Side-chain changes in a minibinder against a Synechococcus J domain-containing protein

The target is a J domain-containing protein from Synechococcus.

Target sequence: MPGISERELSTALNAATDHWVNLYGTTANEAVLEAAMVWLGQDIWPQSDQAEGRPFTWSALEHWILECAPSWPAGPPSFERVMVAAGLLEDPFSTATLCIRLPTLIRRFVHRFRRRRQGTSFQTLEHTMTLQGALKVLEIPFVAGERLTLKRIREAYREQAQLHHPDSGGSADTMRRLNEAYQLLKELYRKSA

Starting binder sequence: DSLEEKEEKYFNMFEFIRGMFLDLMENAEGGSEEEIYRIYRREMSQVLDDFEFFLFAHGRSAQ

Structure prediction before any mutation:
Amino acid sequence: MPGISERELSTALNAATDHWVNLYGTTANEAVLEAAMVWLGQDIWPQSDQAEGRPFTWSALEHWILECAPSWPAGPPSFERVMVAAGLLEDPFSTATLCIRLPTLIRRFVHRFRRRRQGTSFQTLEHTMTLQGALKVLEIPFVAGERLTLKRIREAYREQAQLHHPDSGGSADTMRRLNEAYQLLKELYRKSA
Amino acid sequence: DSLEEKEEKYFNMFEFIRGMFLDLMENAEGGSEEEIYRIYRREMSQVLDDFEFFLFAHGRSAQ
Repeated sequence: MPGISERELSTALNAATDHWVNLYGTTANEAVLEAAMVWLGQDIWPQSDQAEGRPFTWSALEHWILECAPSWPAGPPSFERVMVAAGLLEDPFSTATLCIRLPTLIRRFVHRFRRRRQGTSFQTLEHTMTLQGALKVLEIPFVAGERLTLKRIREAYREQAQLHHPDSGGSADTMRRLNEAYQLLKELYRKSA
Repeated sequence: DSLEEKEEKYFNMFEFIRGMFLDLMENAEGGSEEEIYRIYRREMSQVLDDFEFFLFAHGRSAQ
């Protein structure tokens, strides 16, 4: 069975910890860990080949992990272990990409937790760019007291489009997101014109 | 960014988007006011959710 090296595992565990600290300014607390364990057992484990229709237990998961990652650290569950375990469960054979996948896994956990607290479906929201997302893509700062106009939005779009045009080294994905942000804001301001 | 700096960024985001929608509502064309208000409620709810999770991650929000 292919396995994760000790260096890859240590790097992934540190990457998960560092990403969370970068987002929230502190390590994951006990409540965050509990929520992550619930997410792992409800959203990740059942979709994995390792579940074979069985309910999630940390012990069952660790038994499998120790077969493919003998250097798995001893001790109780932790947030970084939950995130790395989720990554291994989703793709146990592509361990070299694990660190790159961890930010996405953490974001999925956060979105799922927020859905549970609000009782709403984030799947609908994830398919549509939000207003705050559009403003961030256009790099329009959130300055209290400042008024946003369609002229300012158009100017911001032109600036970003010039910087990120494929001829200037930009990517098609970046241009697509810029166009989406601009269309969302134009449509909103059309309702007011 | 310190905890205070992140809290201030959320406050600025709330106030900016709120001000934006107050202007849009003031200039709304007939029949569009309710739709603009519905979008405002949705977007502010998203900002509030982000902030509540930020507080939860810092151990300041009850479960």

All structures and effects on binding described here are computed estimates, untested by experiment.

The first variant changed the binder's glutamate 15 to methionine, leucine 24 to methionine and phenylalanine 56 to histidine, and was computed to be unfavorable. In the template (the best design so far), Leu24 had rested against the target's Leu188 and Tyr189, and Phe56 against its Ala31, Val32 and Phe113, while Glu15 only grazed the target. Polar histidine may have suited that oily patch poorly, but the variant could not be placed reliably.

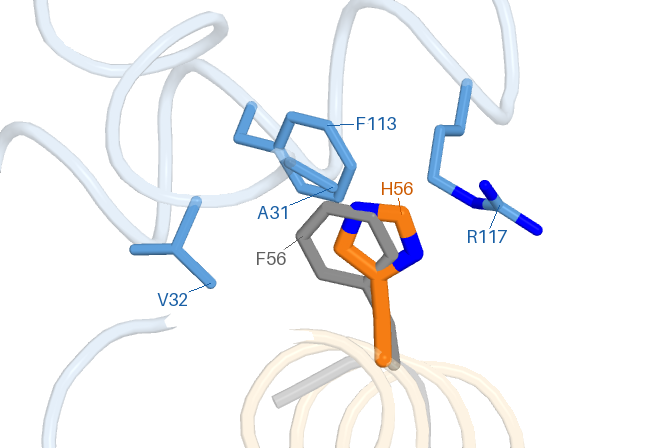
Phenylalanine 56 to histidine, laid onto the template's pose near target Ala31, Val32, Phe113 and Arg117, with the old side chain gray, the new one orange and the target blue. These views use one predicted model apiece and draw its polar contacts as dashes; the description keeps to bonds found in a majority of the models.

Changing methionine 13 to glutamate, in the first helix, was predicted to be harmful. Methionine had lain against the target's Gln132 and Phe142. The new pose was uncertain, but a charged group is plausibly a poor cover for an aromatic ring.

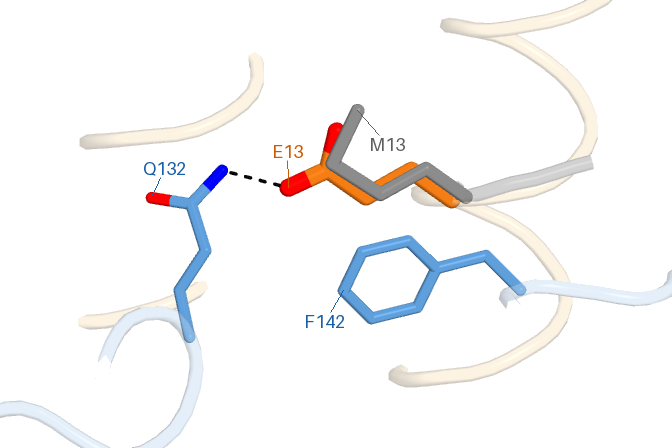
Methionine 13 to glutamate, beside target Gln132 and Phe142.

Leucine 24 to methionine with glutamate 43 to histidine was computed to be unfavorable, and gave no dependable pose. Glu43, in the second helix, had hydrogen-bonded to the backbone of the target's Leu131. Histidine may have missed that bond, or flexible methionine may have fitted less snugly than leucine.

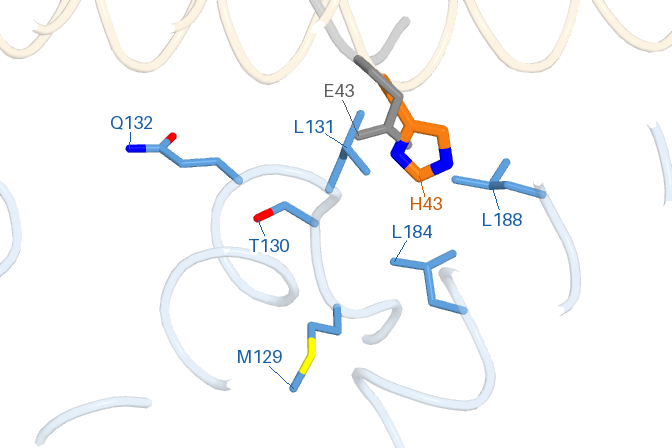
Glutamate 43 to histidine, near target Thr130, Leu131 and Gln132.

A variant combining phenylalanine 16 to tryptophan and glutamate 35 to methionine was predicted to be harmful. Phe16 had nestled among the target's Leu135, Phe142, Val143 and Leu148, and Glu35 had formed a salt bridge with its Lys191. Methionine cannot keep that bridge and tryptophan needs more room, though the uncertain model established neither as the cause.

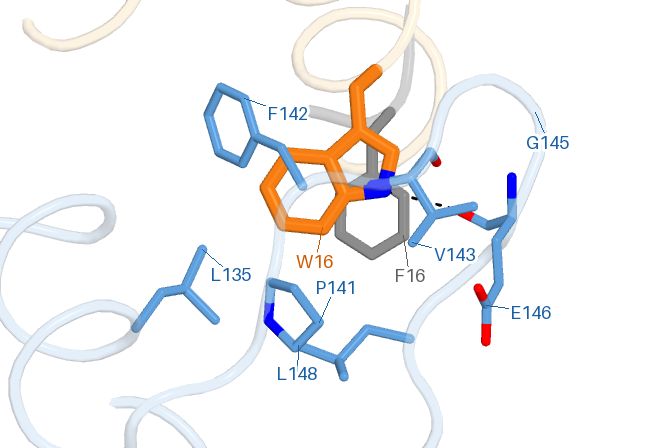
Phenylalanine 16 to tryptophan, among target Leu135, Phe142, Val143 and Leu148.

Aspartate 49 to serine and serine 61 to isoleucine were together predicted to be harmless, but brought no gain and were not kept. Binder position 49 traded a hydrogen bond to the target's Gln118 for one to its Arg114, perhaps an even exchange. The new Ile61, in the binder's tail, only brushed the target's Arg117.

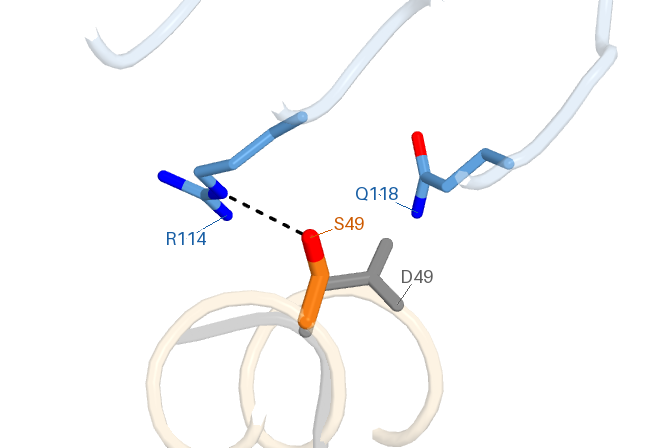
Aspartate 49 to serine, with target Arg114 and Gln118.

On its own, leucine 24 to tyrosine was computed to be unfavorable. Leucine had fitted against the target's Leu188, Tyr189 and Ser192. No reliable pose emerged, but a long, rigid ring may have been the wrong shape for this spot.

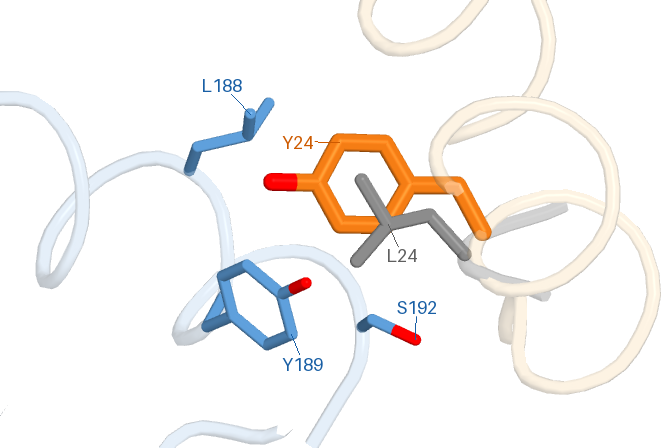
Leucine 24 to tyrosine, laid onto the template's pose beside target Leu188, Tyr189 and Ser192.

Changing alanine 28 to leucine, glutamine 46 to serine and phenylalanine 54 to tyrosine was computed to be neutral, so the template stayed. Binder Ala28 and Gln46 had scarcely reached the target, and tyrosine retains the ring with which Phe54 met the target's Tyr24. That could explain the tolerance, although the variant's placement was doubtful.

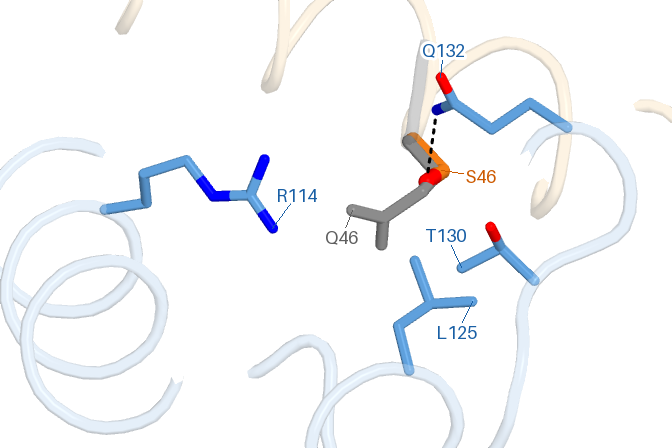
Glutamine 46 to serine, near target Arg114, Thr130 and Gln132.

Methionine 20 to leucine, paired with aspartate 49 to asparagine, was predicted to be harmful. Binder Met20 had reached the target's Leu131, Leu148 and Tyr189, and Asp49 its Gln118. Both replacements are conservative, and without a trustworthy pose the contacts did not explain the loss.

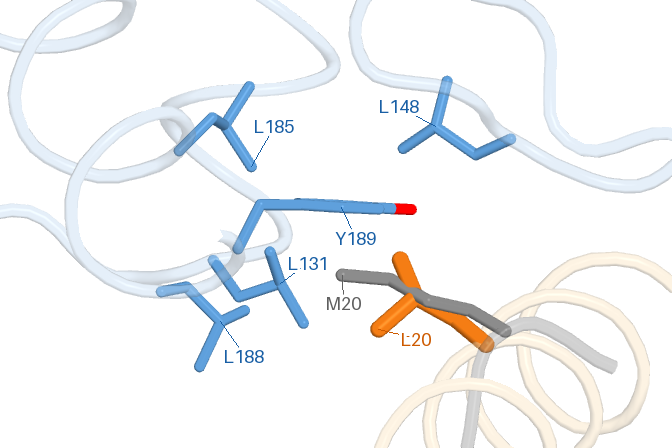
Methionine 20 to leucine, among target Leu131, Leu148 and Tyr189.

The next variant joined phenylalanine 16 to tryptophan with glutamate 43 to lysine; it was computed to be unfavorable and its pose was unresolved. Tryptophan may have crowded the pocket by the target's Leu135 and Phe142. Lysine, for its part, cannot accept a hydrogen bond from the target's Leu131 backbone as glutamate can.

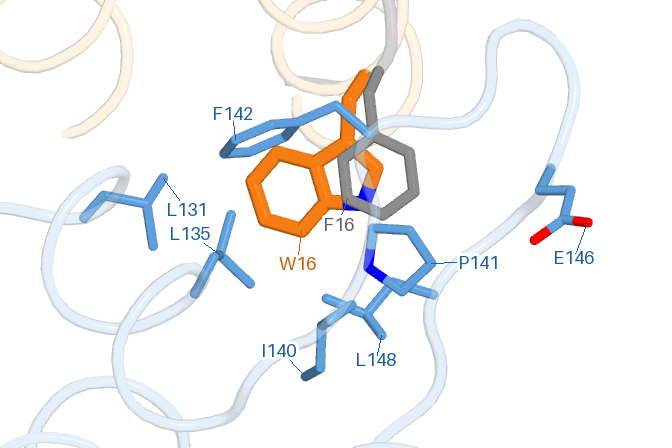
Phenylalanine 16 to tryptophan, laid onto the template's pose near target Leu135, Phe142 and Leu148.

Isoleucine 36 to leucine, in the second helix, was predicted to be helpful, and this variant became the template. Isoleucine had touched the target's Lys191, whereas leucine reached its Ser192 too, although binder Ser32 and His58 each lost a packing contact. Leucine branches farther from the backbone and generally suits helices better, which may have contributed.

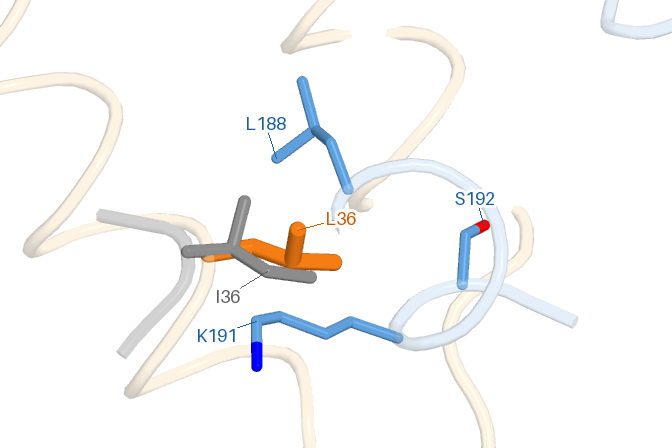
Isoleucine 36 to leucine, beside target Leu188, Lys191 and Ser192.

Alanine 28 to leucine with aspartate 49 to asparagine was computed to be unfavorable, and could not be positioned with confidence. In this template, binder Ala28 hardly met the target, while Asp49 had a salt bridge to the target's Arg114. Asparagine gives up that charge, but uncharged serine had been tolerated earlier, so charge alone was an incomplete explanation.

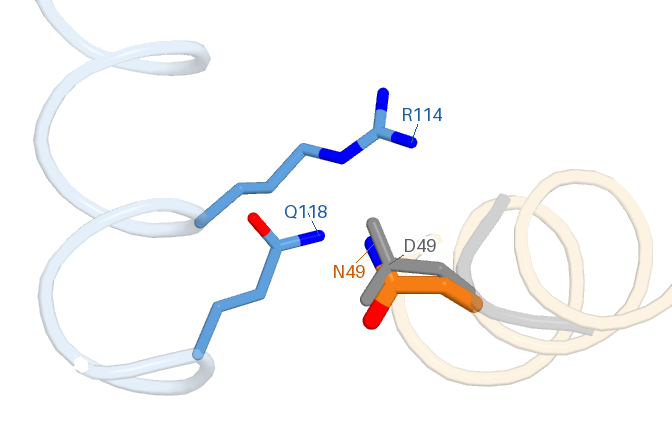
Aspartate 49 to asparagine, laid onto the template's pose with target Arg114 and Gln118.

Returning leucine 36 to isoleucine while changing phenylalanine 53 to glycine was predicted to be very harmful. Binder Phe53 had sat among the target's Trp20, Tyr24, Val110, Phe113 and Arg114. The new pose was unclear, but glycine would leave that site empty and loosen the helix, presumably on top of undoing the gain at position 36.

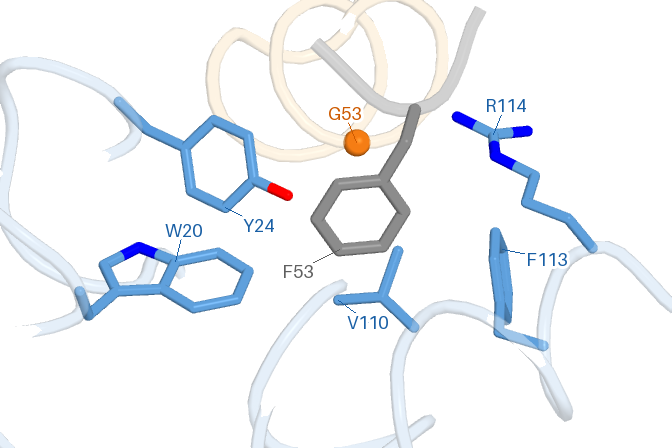
Phenylalanine 53 to glycine, among target Trp20, Tyr24, Val110, Phe113 and Arg114.

The single change of phenylalanine 21 to arginine was computed to be strongly unfavorable. The ring had lain against the target's Leu131 and Leu188, which offer nothing to balance a positive charge. Burying arginine there was probably costly, though no firm pose showed it.

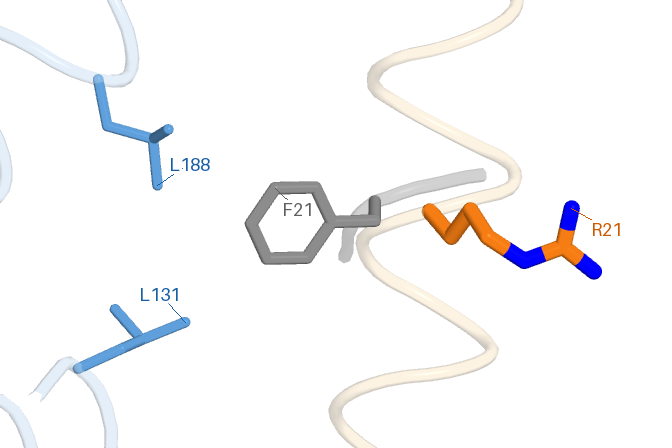
Phenylalanine 21 to arginine, laid onto the template's pose beside target Leu131 and Leu188.

Phenylalanine 21 to leucine together with histidine 58 to asparagine was predicted to be helpful, and both were carried forward. Binder Leu21 kept the hydrophobic contacts with the target's Leu131 and Leu188. Asn58 preserved the hydrogen bond to the target's Tyr24 backbone but shed histidine's packing. Binder Ile17 now settled against the target's Gln132, Leu135 and Phe142, while Lys6 lost a hydrogen bond. The smaller residues may have allowed closer seating, but their separate effects were unknown.

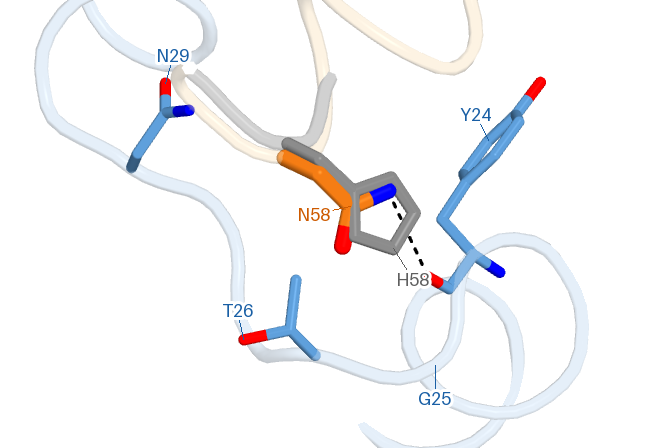
Histidine 58 to asparagine, near target Tyr24, Gly25, Thr26 and Asn29.

In the loop between the helices, glutamate 29 to alanine was computed to be unfavorable. Both residues only skimmed the target's Ser192 and Ala193, so local contacts gave no explanation. The distant salt bridge between binder Asp49 and target Arg114 disappeared, hinting at an indirect effect.

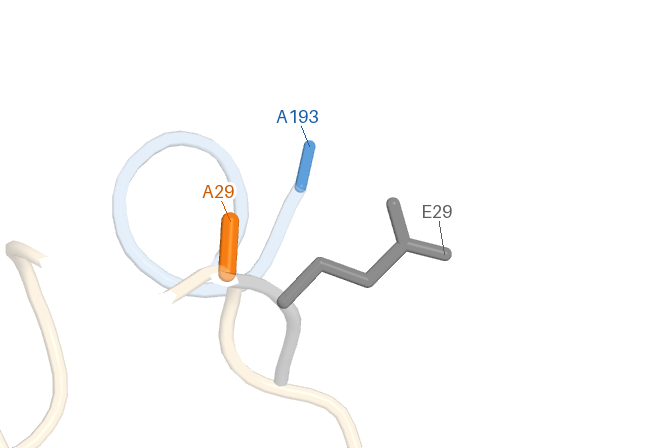
Glutamate 29 to alanine, beside target Ala193.

A variant with lysine 6 to arginine, tyrosine 37 to arginine and glutamine 46 to isoleucine was computed to be favorable and became the template. Where lysine and glutamine had made only glancing contact, binder Arg6 hydrogen-bonded to the target's Leu23 backbone and Ile46 leaned on its Thr130. Binder position 37 made no lasting contact in either form, and Leu36 drew away from the target's Ser192. Arginine's extra hydrogen-bond donors and isoleucine's nonpolar surface may each have helped.

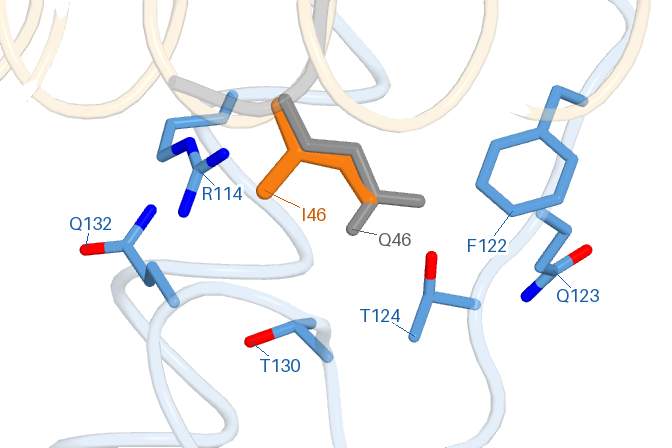
Glutamine 46 to isoleucine, near target Arg114, Gln123, Thr130 and Gln132.

Isoleucine 17 to phenylalanine with glutamine 63 to leucine was predicted to be severely harmful. The ring kept isoleucine's partners and added the target's Leu131, but binder Ile46 lost the target's Thr130 and Asp50 lost its hydrogen bond to the target's Gln132. The binder's last residue also lost its backbone hydrogen bond to target Arg117. The larger ring may have wedged the surfaces apart, though it was not tried alone.

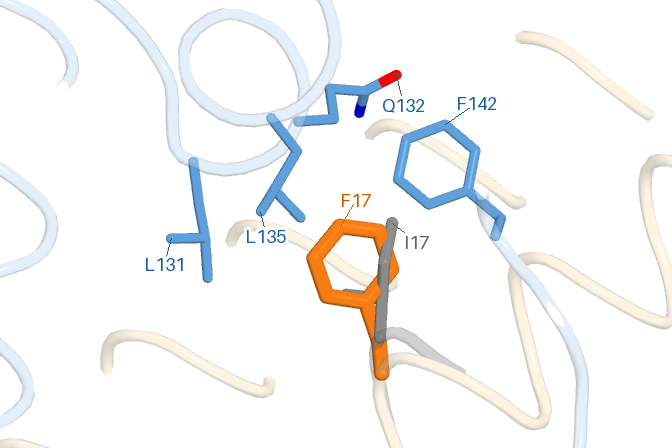
Isoleucine 17 to phenylalanine, among target Leu131, Gln132, Leu135 and Phe142.

Methionine 20 to isoleucine and alanine 57 to valine were jointly computed to be favorable, and both were kept. Binder Ile20 retained the target's Leu148 and Tyr189 but not Leu131. Val57 added the target's Trp20 and Val32 to alanine's contact with Tyr24, apparently filling spare room, while binder Phe53 and Phe56 gave up those same partners. Binder Glu15, Phe16 and Asn27 also gained contacts, so the benefit could not be assigned to one change.

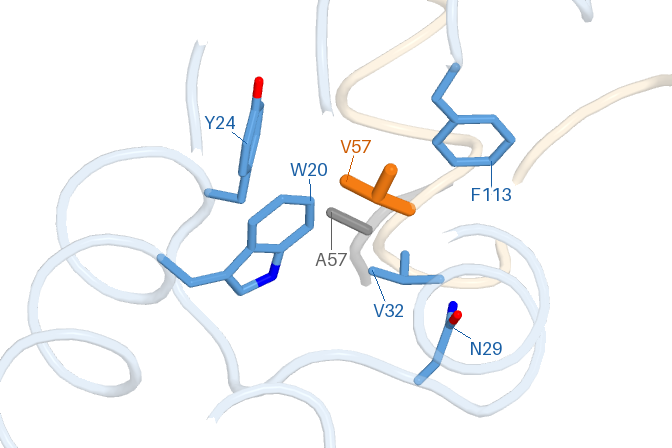
Alanine 57 to valine, among target Trp20, Tyr24, Asn29, Val32 and Phe113.

This last variant was the best overall, with a confidently modeled interface and far better predicted binding than the start. It carried Arg6, Ile20, Leu21, Leu36, Arg37, Ile46, Val57 and Asn58.

Final binder sequence: DSLEEREEKYFNMFEFIRGILLDLMENAEGGSEEELRRIYRREMSIVLDDFEFFLFVNGRSAQ

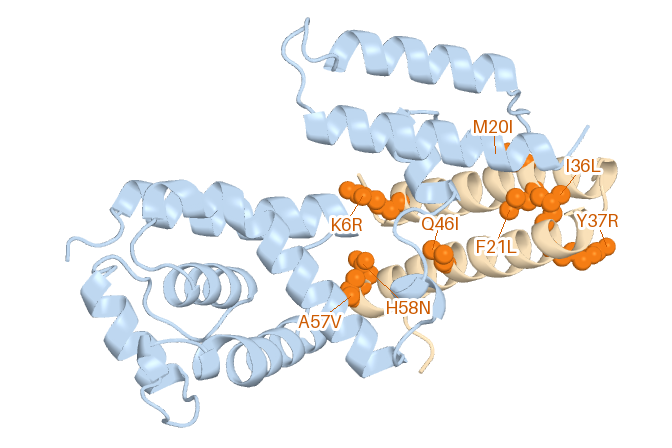
The final complex, with the target pale blue, the binder pale orange and side chains that differ from the start as orange spheres.

The predictions favored a binder that covered two hydrophobic regions with closely fitting side chains. Along the target's Leu131, Leu135, Phe142, Leu148, Leu188 and Tyr189, that meant binder Met13, Phe16 and medium-sized aliphatic residues at 17, 20, 21 and 24, with Leu36 nearby. Around the target's Trp20, Tyr24, Val32 and Phe113, it meant aromatic rings at binder positions 53, 54 and 56, and valine at 57.

Around these regions, the favored design kept acidic binder residues at 35, 43 and 50, facing the target's Lys191, Leu131 backbone and Arg114 respectively. Binder Arg6 and Asn58 bonded to exposed target backbone, and Ile46 covered the target's Thr130. The predictions argued against charge at binder positions 13 and 21, tyrosine at 24 and alanine at 29. Less certainly, since these came with other changes, they disfavored larger rings at 16 and 17 and removing the ring at 53.